Designing a helical minibinder against a Chloroflexota monooxygenase

The target was a monooxygenase from Chloroflexota, or possibly one domain of it, and the starting design was a 68-residue minibinder.

Target sequence: MIAALVLFGNGDGMPQSDAVSRFETTAPNYRGRAGLHAKAYIYAEDGADLGGFYLWESREAAEAVYTDEWKAKAATLYGTPPDIRYFDVPVFIDNLSPTKEAR

Starting design: SSAMQKLLLKAVKLYFKARKKAKKKGDKEAIKVLRDYVMKMFDAYDDGDEKKLEKYYKEFLKYIKENV

The two are predicted to dock like this:
Amino acid sequence: MIAALVLFGNGDGMPQSDAVSRFETTAPNYRGRAGLHAKAYIYAEDGADLGGFYLWESREAAEAVYTDEWKAKAATLYGTPPDIRYFDVPVFIDNLSPTKEAR
Amino acid sequence: SSAMQKLLLKAVKLYFKARKKAKKKGDKEAIKVLRDYVMKMFDAYDDGDEKKLEKYYKEFLKYIKENV
């Protein structure tokens, strides 16, 4: 499992409501996507950055999505190129997924 | 295709050039229209629709010439 932090600098001061409208245009691409465990769309508390936090099954699954075309589309949508940083996930705790014992 | 991919990347370069000019004028509506055209080109690319991609590219160029 690998995490990806994808950030776009918000130098133009796009308000969170405008960012959410743009996020919603992309959300269908990630619903039920193979190899993607979860995605959180994120907006910095100080408004300096926006983007997404992704949990991927593998680096290969992430790189199959983060193509040159994807990066160019994202840059168009948010007005600046994405910065992508990867994190290994050696320990994962999931309190959102239901278990039979966690009723 | 490779030809459609090259056209998309060319459109993105033109978008950032035109966006810079519109931003200097404070023309937020022009920036939105430019972005919407390029996003339609990406949708056409994802559908494999080369004719629609070329149509939006031509309309995008016309918009830049007339409004930016």

All structures and outcomes here were computed, not measured, so read every effect on binding as a prediction.

The binder laid two helices against a helical stretch of the target. From helix 1, Q5 hydrogen-bonded to target E69, V12 rested on target A72, Y15 hydrogen-bonded to the backbone of target T76, and F16 covered target A75 and G79. Binder R19 and K23 formed salt bridges with D12, in a target loop. From helix 2, V38, M39 and F42 together covered target A72, K73, T76 and L77. Binder Y45 leaned on target E69, and binder D46 paired with target K73. Binder R35 touched target T76 and L77, near the similarly charged target R22.

Each step edited the template, meaning the best design so far, and was compared with it. Edited positions always belong to the binder.

Step 1. Changing R to N at position 19, R to E at 35 and M to Y at 39 gave a design that underperformed the template by a wide margin in silico. It could not be placed reliably on the target, so its new contacts were unknown. Asparagine lacks the charge that R19 offered target D12, and tyrosine is bulkier and stiffer than the methionine that lay across target K73, T76 and L77. Any benefit from an acid near target R22 could not be separated out. The template stayed.

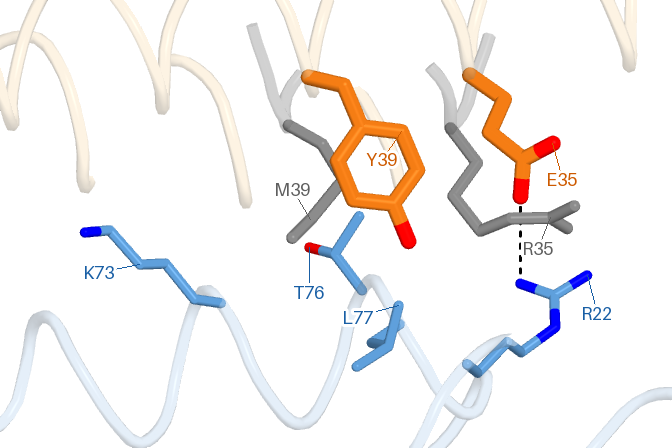
M39Y and R35E beside target R22, K73, T76 and L77, with old side chains in gray, new ones in orange and target residues in blue. Throughout, dashed lines are the polar contacts of just the one model drawn; the text goes by what most predictions agree on, which may be fewer bonds.

Step 2. With L to I at position 9 and Y to H at 45, the design matched the template in silico. L9 had only grazed target A72, and I9 made no lasting contact. H45 hydrogen-bonded to target E69, where tyrosine had simply rested. Binder D43 gained a salt bridge to target K73, while binder V12 lost touch with target A72. These shifts may have cancelled out, and neither edit was kept.

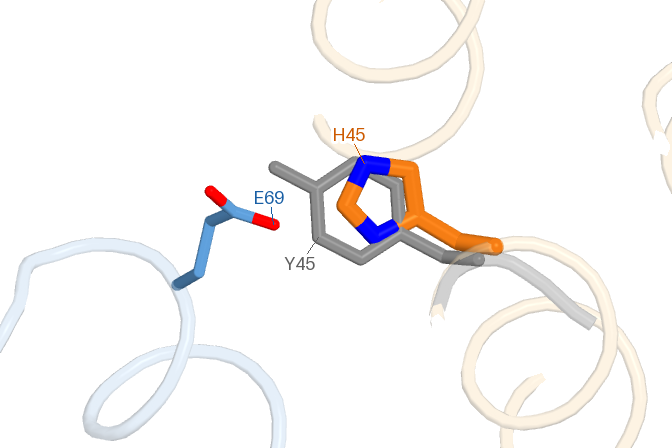
Y45H with target E69.

Step 3. The edits Q to R at position 5 and Y to F at 15 outperformed the template in silico. Where glutamine had hydrogen-bonded to target E69, the long, positive arginine formed salt bridges with both D68 and E69. F15 gave up the hydrogen bond to the backbone of target T76, but its ring stayed against that residue. Charge pairing was a plausible source of the gain, although neither edit was tested alone. Both entered the template.

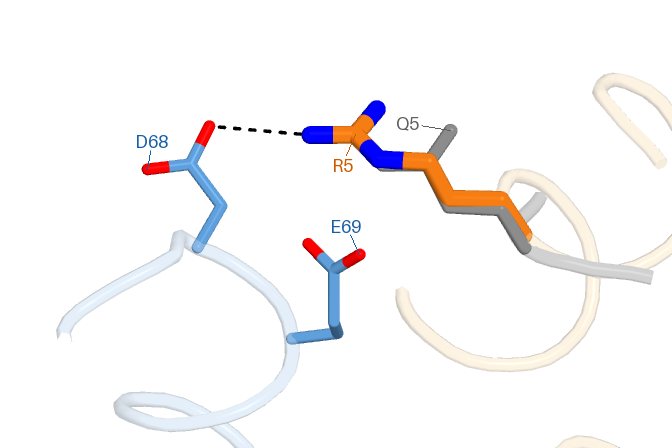
Q5R with target D68 and E69.

Step 4. Replacing S with E at position 2, F with L at 16 and D with E at 46 left the design level with the template in silico. Position 2 stayed clear of the target. The smaller L16 still reached target G79 but no longer A75, and E46 preserved the salt bridge to target K73. Binder L9 settled against target D68 and binder K23 against target D12, perhaps offsetting the loss. The template was unchanged.

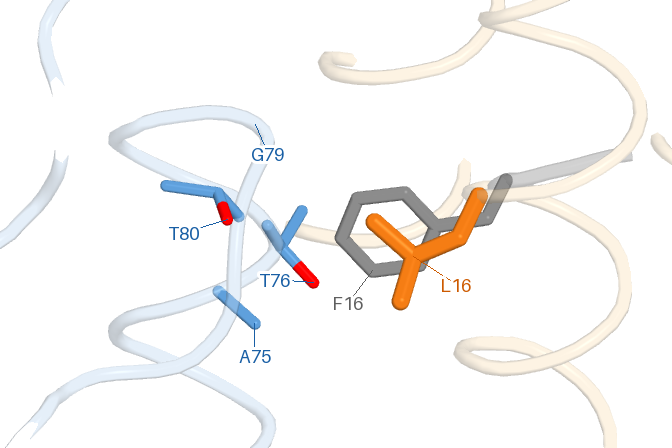
F16L with target A75, T76, G79 and T80.

Step 5. A design with F to I at position 15, F to L at 16 and F to V at 42 heavily underperformed in silico, and was dropped. No dependable binding arrangement emerged. The three rings had covered target A72, K73, A75, T76 and G79, and smaller aliphatic side chains probably left too little surface to seat the helices. Since L16 had been tolerated in step 4, suspicion fell on the other two edits or on the combination.

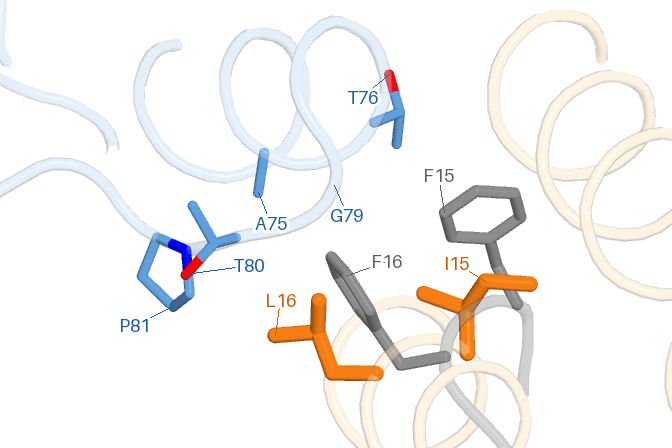
F16L and F15I with target A75, T76, G79, T80 and P81.

Step 6. The edits R to I at position 5, K to L at 23 and R to S at 35 also underperformed greatly in silico, leaving the template in place. The binder's position became uncertain. Isoleucine and leucine could not replace the salt bridges from R5 to target D68 and E69 or from K23 to target D12, and serine was probably too short to reach target T76 and L77. Losing charge at both ends of the helix 1 contact was a likely cause, though not an isolated one.

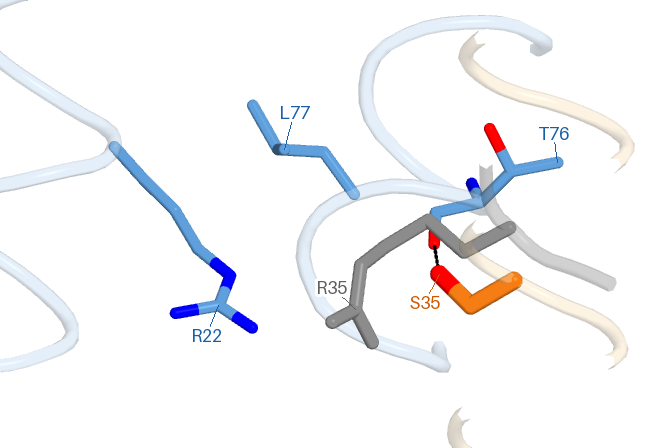
R35S with target R22, T76 and L77.

Step 7. On its own, R to T at position 19 underperformed the template severely in silico. Arginine had reached the carboxylate of target D12, whereas the short, neutral threonine held no contact with the target. Binder K23 evidently could not compensate, which suggested that this loop needed a long positive side chain at 19. R19 was retained.

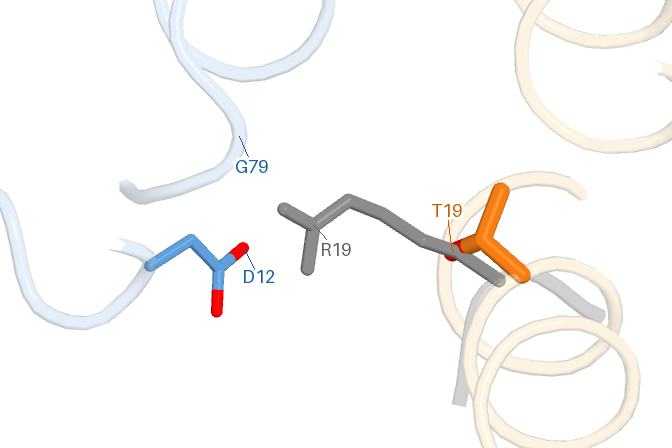
R19T with target D12 and G79.

Step 8. Combining F to V at position 16, R to S at 35 and Y to F at 45 produced a design that far underperformed in silico. Its placement was too uncertain to read contacts from. Valine offered less surface to target A75 and G79, serine shortened the reach toward target T76 and L77, and phenylalanine removed a hydroxyl from the ring beside target E69. S35 had now appeared in two poor designs, but never alone. None of the edits was kept.

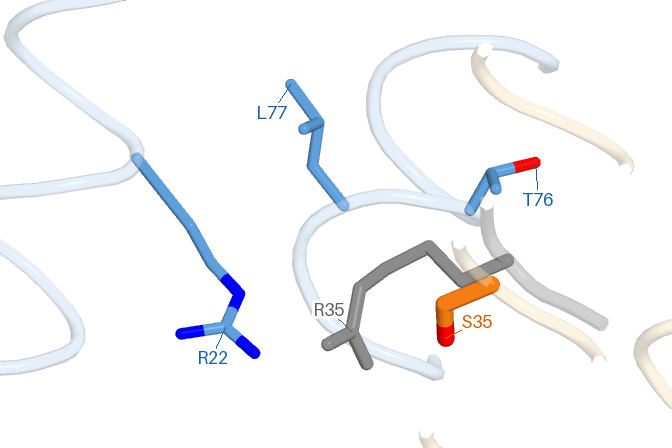
R35S with target R22, T76 and L77.

Step 9. The single edit L to M at position 9 outperformed the template in silico. Leucine had only brushed target D68 and A72, while methionine lay against E69 and A72. Its longer, unbranched side chain probably crossed a gap that neither leucine nor the isoleucine of step 2 could fill. M9 joined the template.

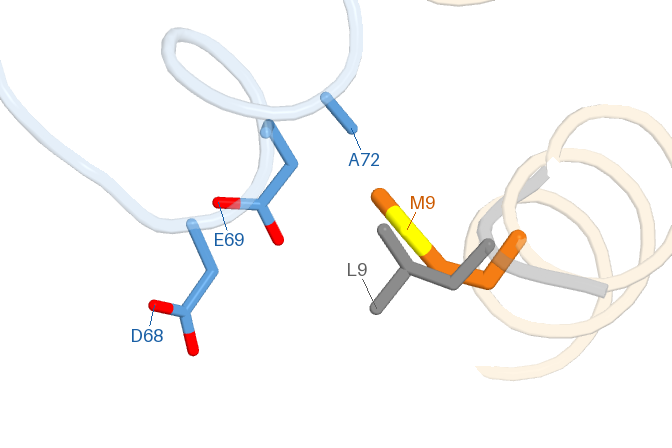
L9M with target D68, E69 and A72.

Step 10. With R to K at position 19 and F to A at 42, the design underperformed sharply in silico. K19 kept the salt bridge to target D12 and hydrogen-bonded to the backbone of target G79, which arginine had rested against. A42 still touched target K73 but lost A72, and binder M9 shifted from target E69 to D68. Because lysine preserved the charge pair, the missing ring was the likelier cause, though this remained an inference. Both edits were discarded.

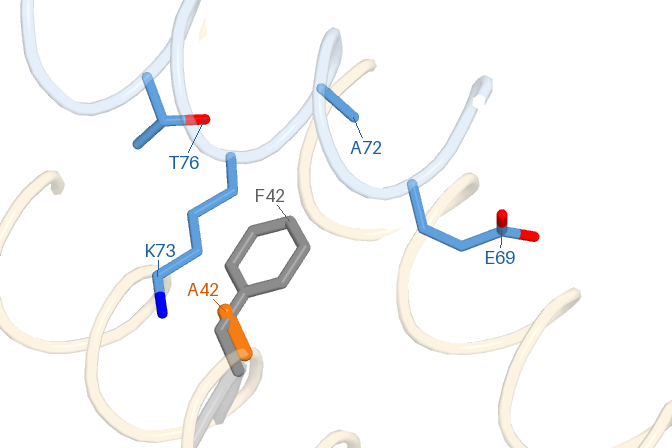
F42A with target E69, A72, K73 and T76.

Step 11. Changing K to A at position 52 made no real difference in silico. This helix 3 position did not engage the target with either side chain, consistent with the neutral result. The template kept K52.

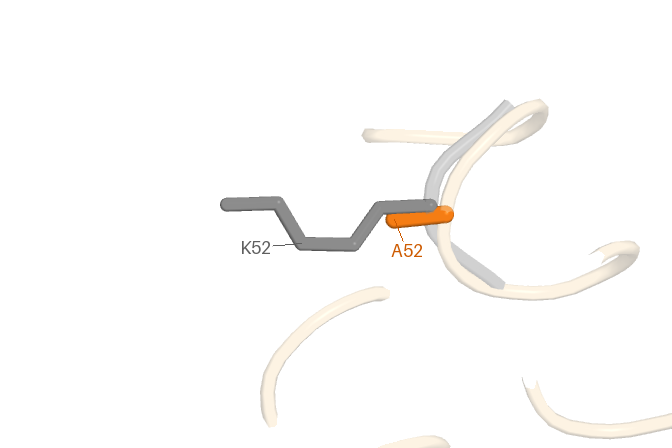
K52A, with no target residue near enough to be drawn.

Step 12. The edit V to H at position 38 underperformed by a large margin in silico. Valine had sat against target T76, and with histidine no trustworthy complex was predicted. A larger, more polar ring probably did not fit where binder F15, R35 and M39 also gathered around that threonine. V38 stayed.

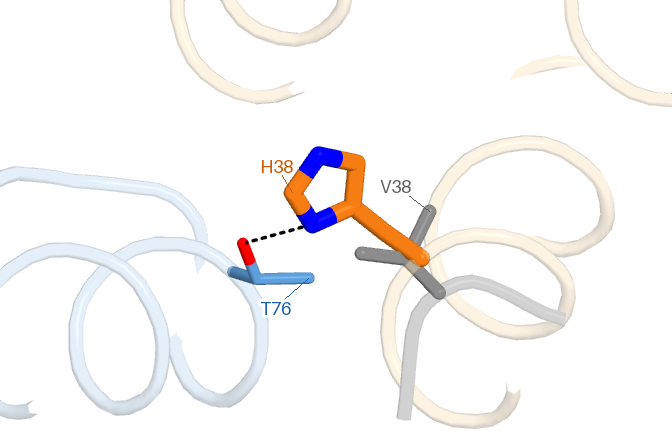
V38H with target T76.

Step 13. Trimming V to A at position 12 gave a design that underperformed in silico. Valine had rested on target A72, whereas alanine only skimmed target T76. Binder D43 gained a salt bridge to target K73, but this did not rescue the design. Lost hydrophobic bulk was a reasonable explanation, although the A72 contact had also lapsed in step 2 without a net cost. V12 was retained.

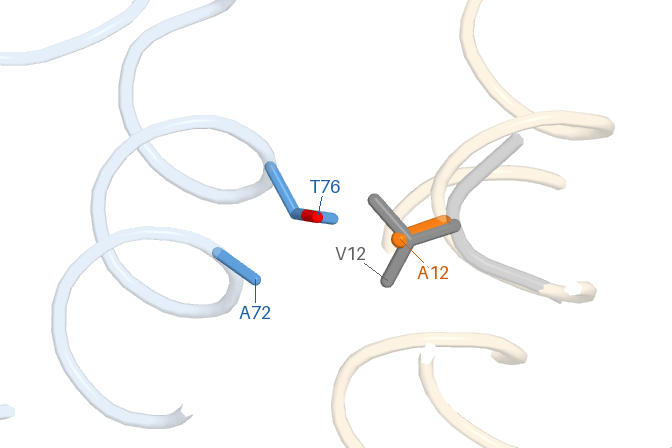
V12A with target A72 and T76.

Step 14. The pair V to W at position 12 and M to W at 39 underperformed drastically in silico and was set aside. The binder had no well-defined position on the target. Valine had fitted against target A72, and flexible methionine had followed target K73, T76 and L77. Large, rigid indole rings probably held the helices off this surface, but either edit could have been responsible.

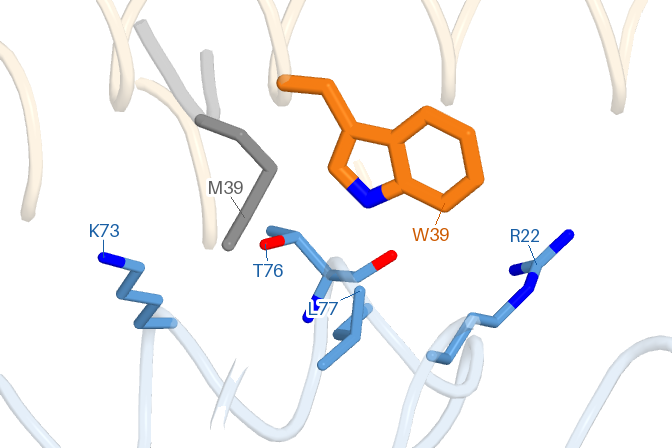
M39W with target R22, K73, T76 and L77.

Step 15. Changing V to I at position 12, V to F at 38 and D to N at 46 strongly underperformed the template in silico. Again the complex could not be modelled with confidence. The first two edits added bulk against target A72 and T76, and the third removed the charge that paired with target K73. Crowding at 38 would agree with step 12, though the causes could not be separated. The template held.

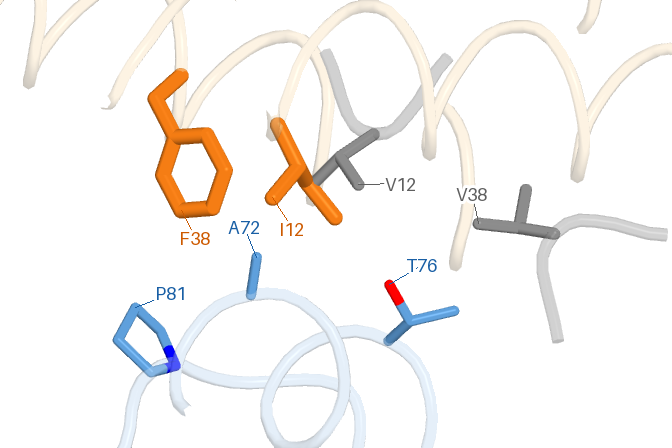
V12I and V38F with target A72, T76 and P81.

Step 16. A design with L to I at position 8, D to E at 46 and E to R at 50 outperformed the template in silico. Position 8 in helix 1 and position 50 in helix 3 had no regular target contact before or after. E46 kept the salt bridge to target K73, as it had in the neutral step 4, and binder M9 lost its contact with target E69. The contacts did not explain the gain. All three edits were carried forward.

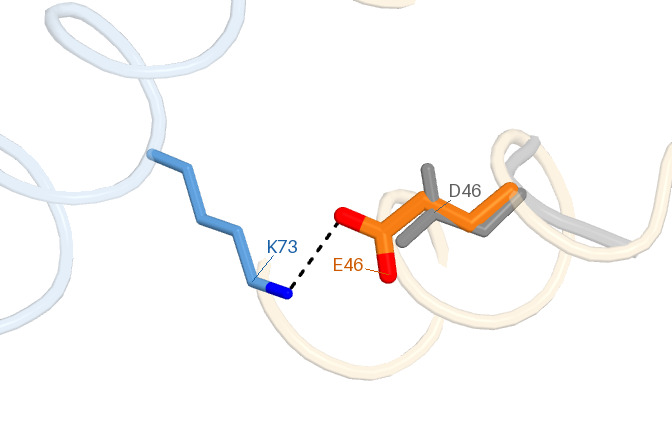
D46E with target K73.

The design from step 16 was the best overall. It carried Q5R, L8I, L9M, Y15F, D46E and E50R, far outperformed the starting design in silico, and had a confidently predicted interface.

Final design: SSAMRKLIMKAVKLFFKARKKAKKKGDKEAIKVLRDYVMKMFDAYEDGDRKKLEKYYKEFLKYIKENV

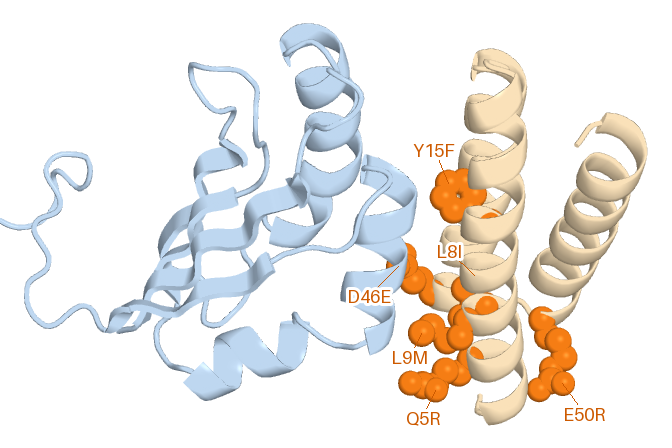
The whole final complex, with the target in pale blue, the binder in pale orange and side chains that differ from the start as orange spheres.

For this target, the predictions favored a hydrophobic center bordered by complementary charges. The center wanted flexible methionine at binder position 9 and compact valine at 12, both against target A72, with valine at 38 against target T76. The best design also kept methionine at 39 and aromatic rings at 15, 16 and 42, although leucine at 16 was tolerated in one combination.

Around that center, the predictions favored arginine at 5 for target D68 and E69, long positive side chains at 19 and 23 for target D12, and an acid at 46 for target K73. The support was most direct for R19. Binder R35 and Y45 remained at the interface, but their individual value was unresolved. The changes to avoid were a short neutral residue at 19, alanine at 12 and a ring at 38. Evidence from combined edits also argued against shrinking F42 or placing large aromatic side chains at 12 and 39.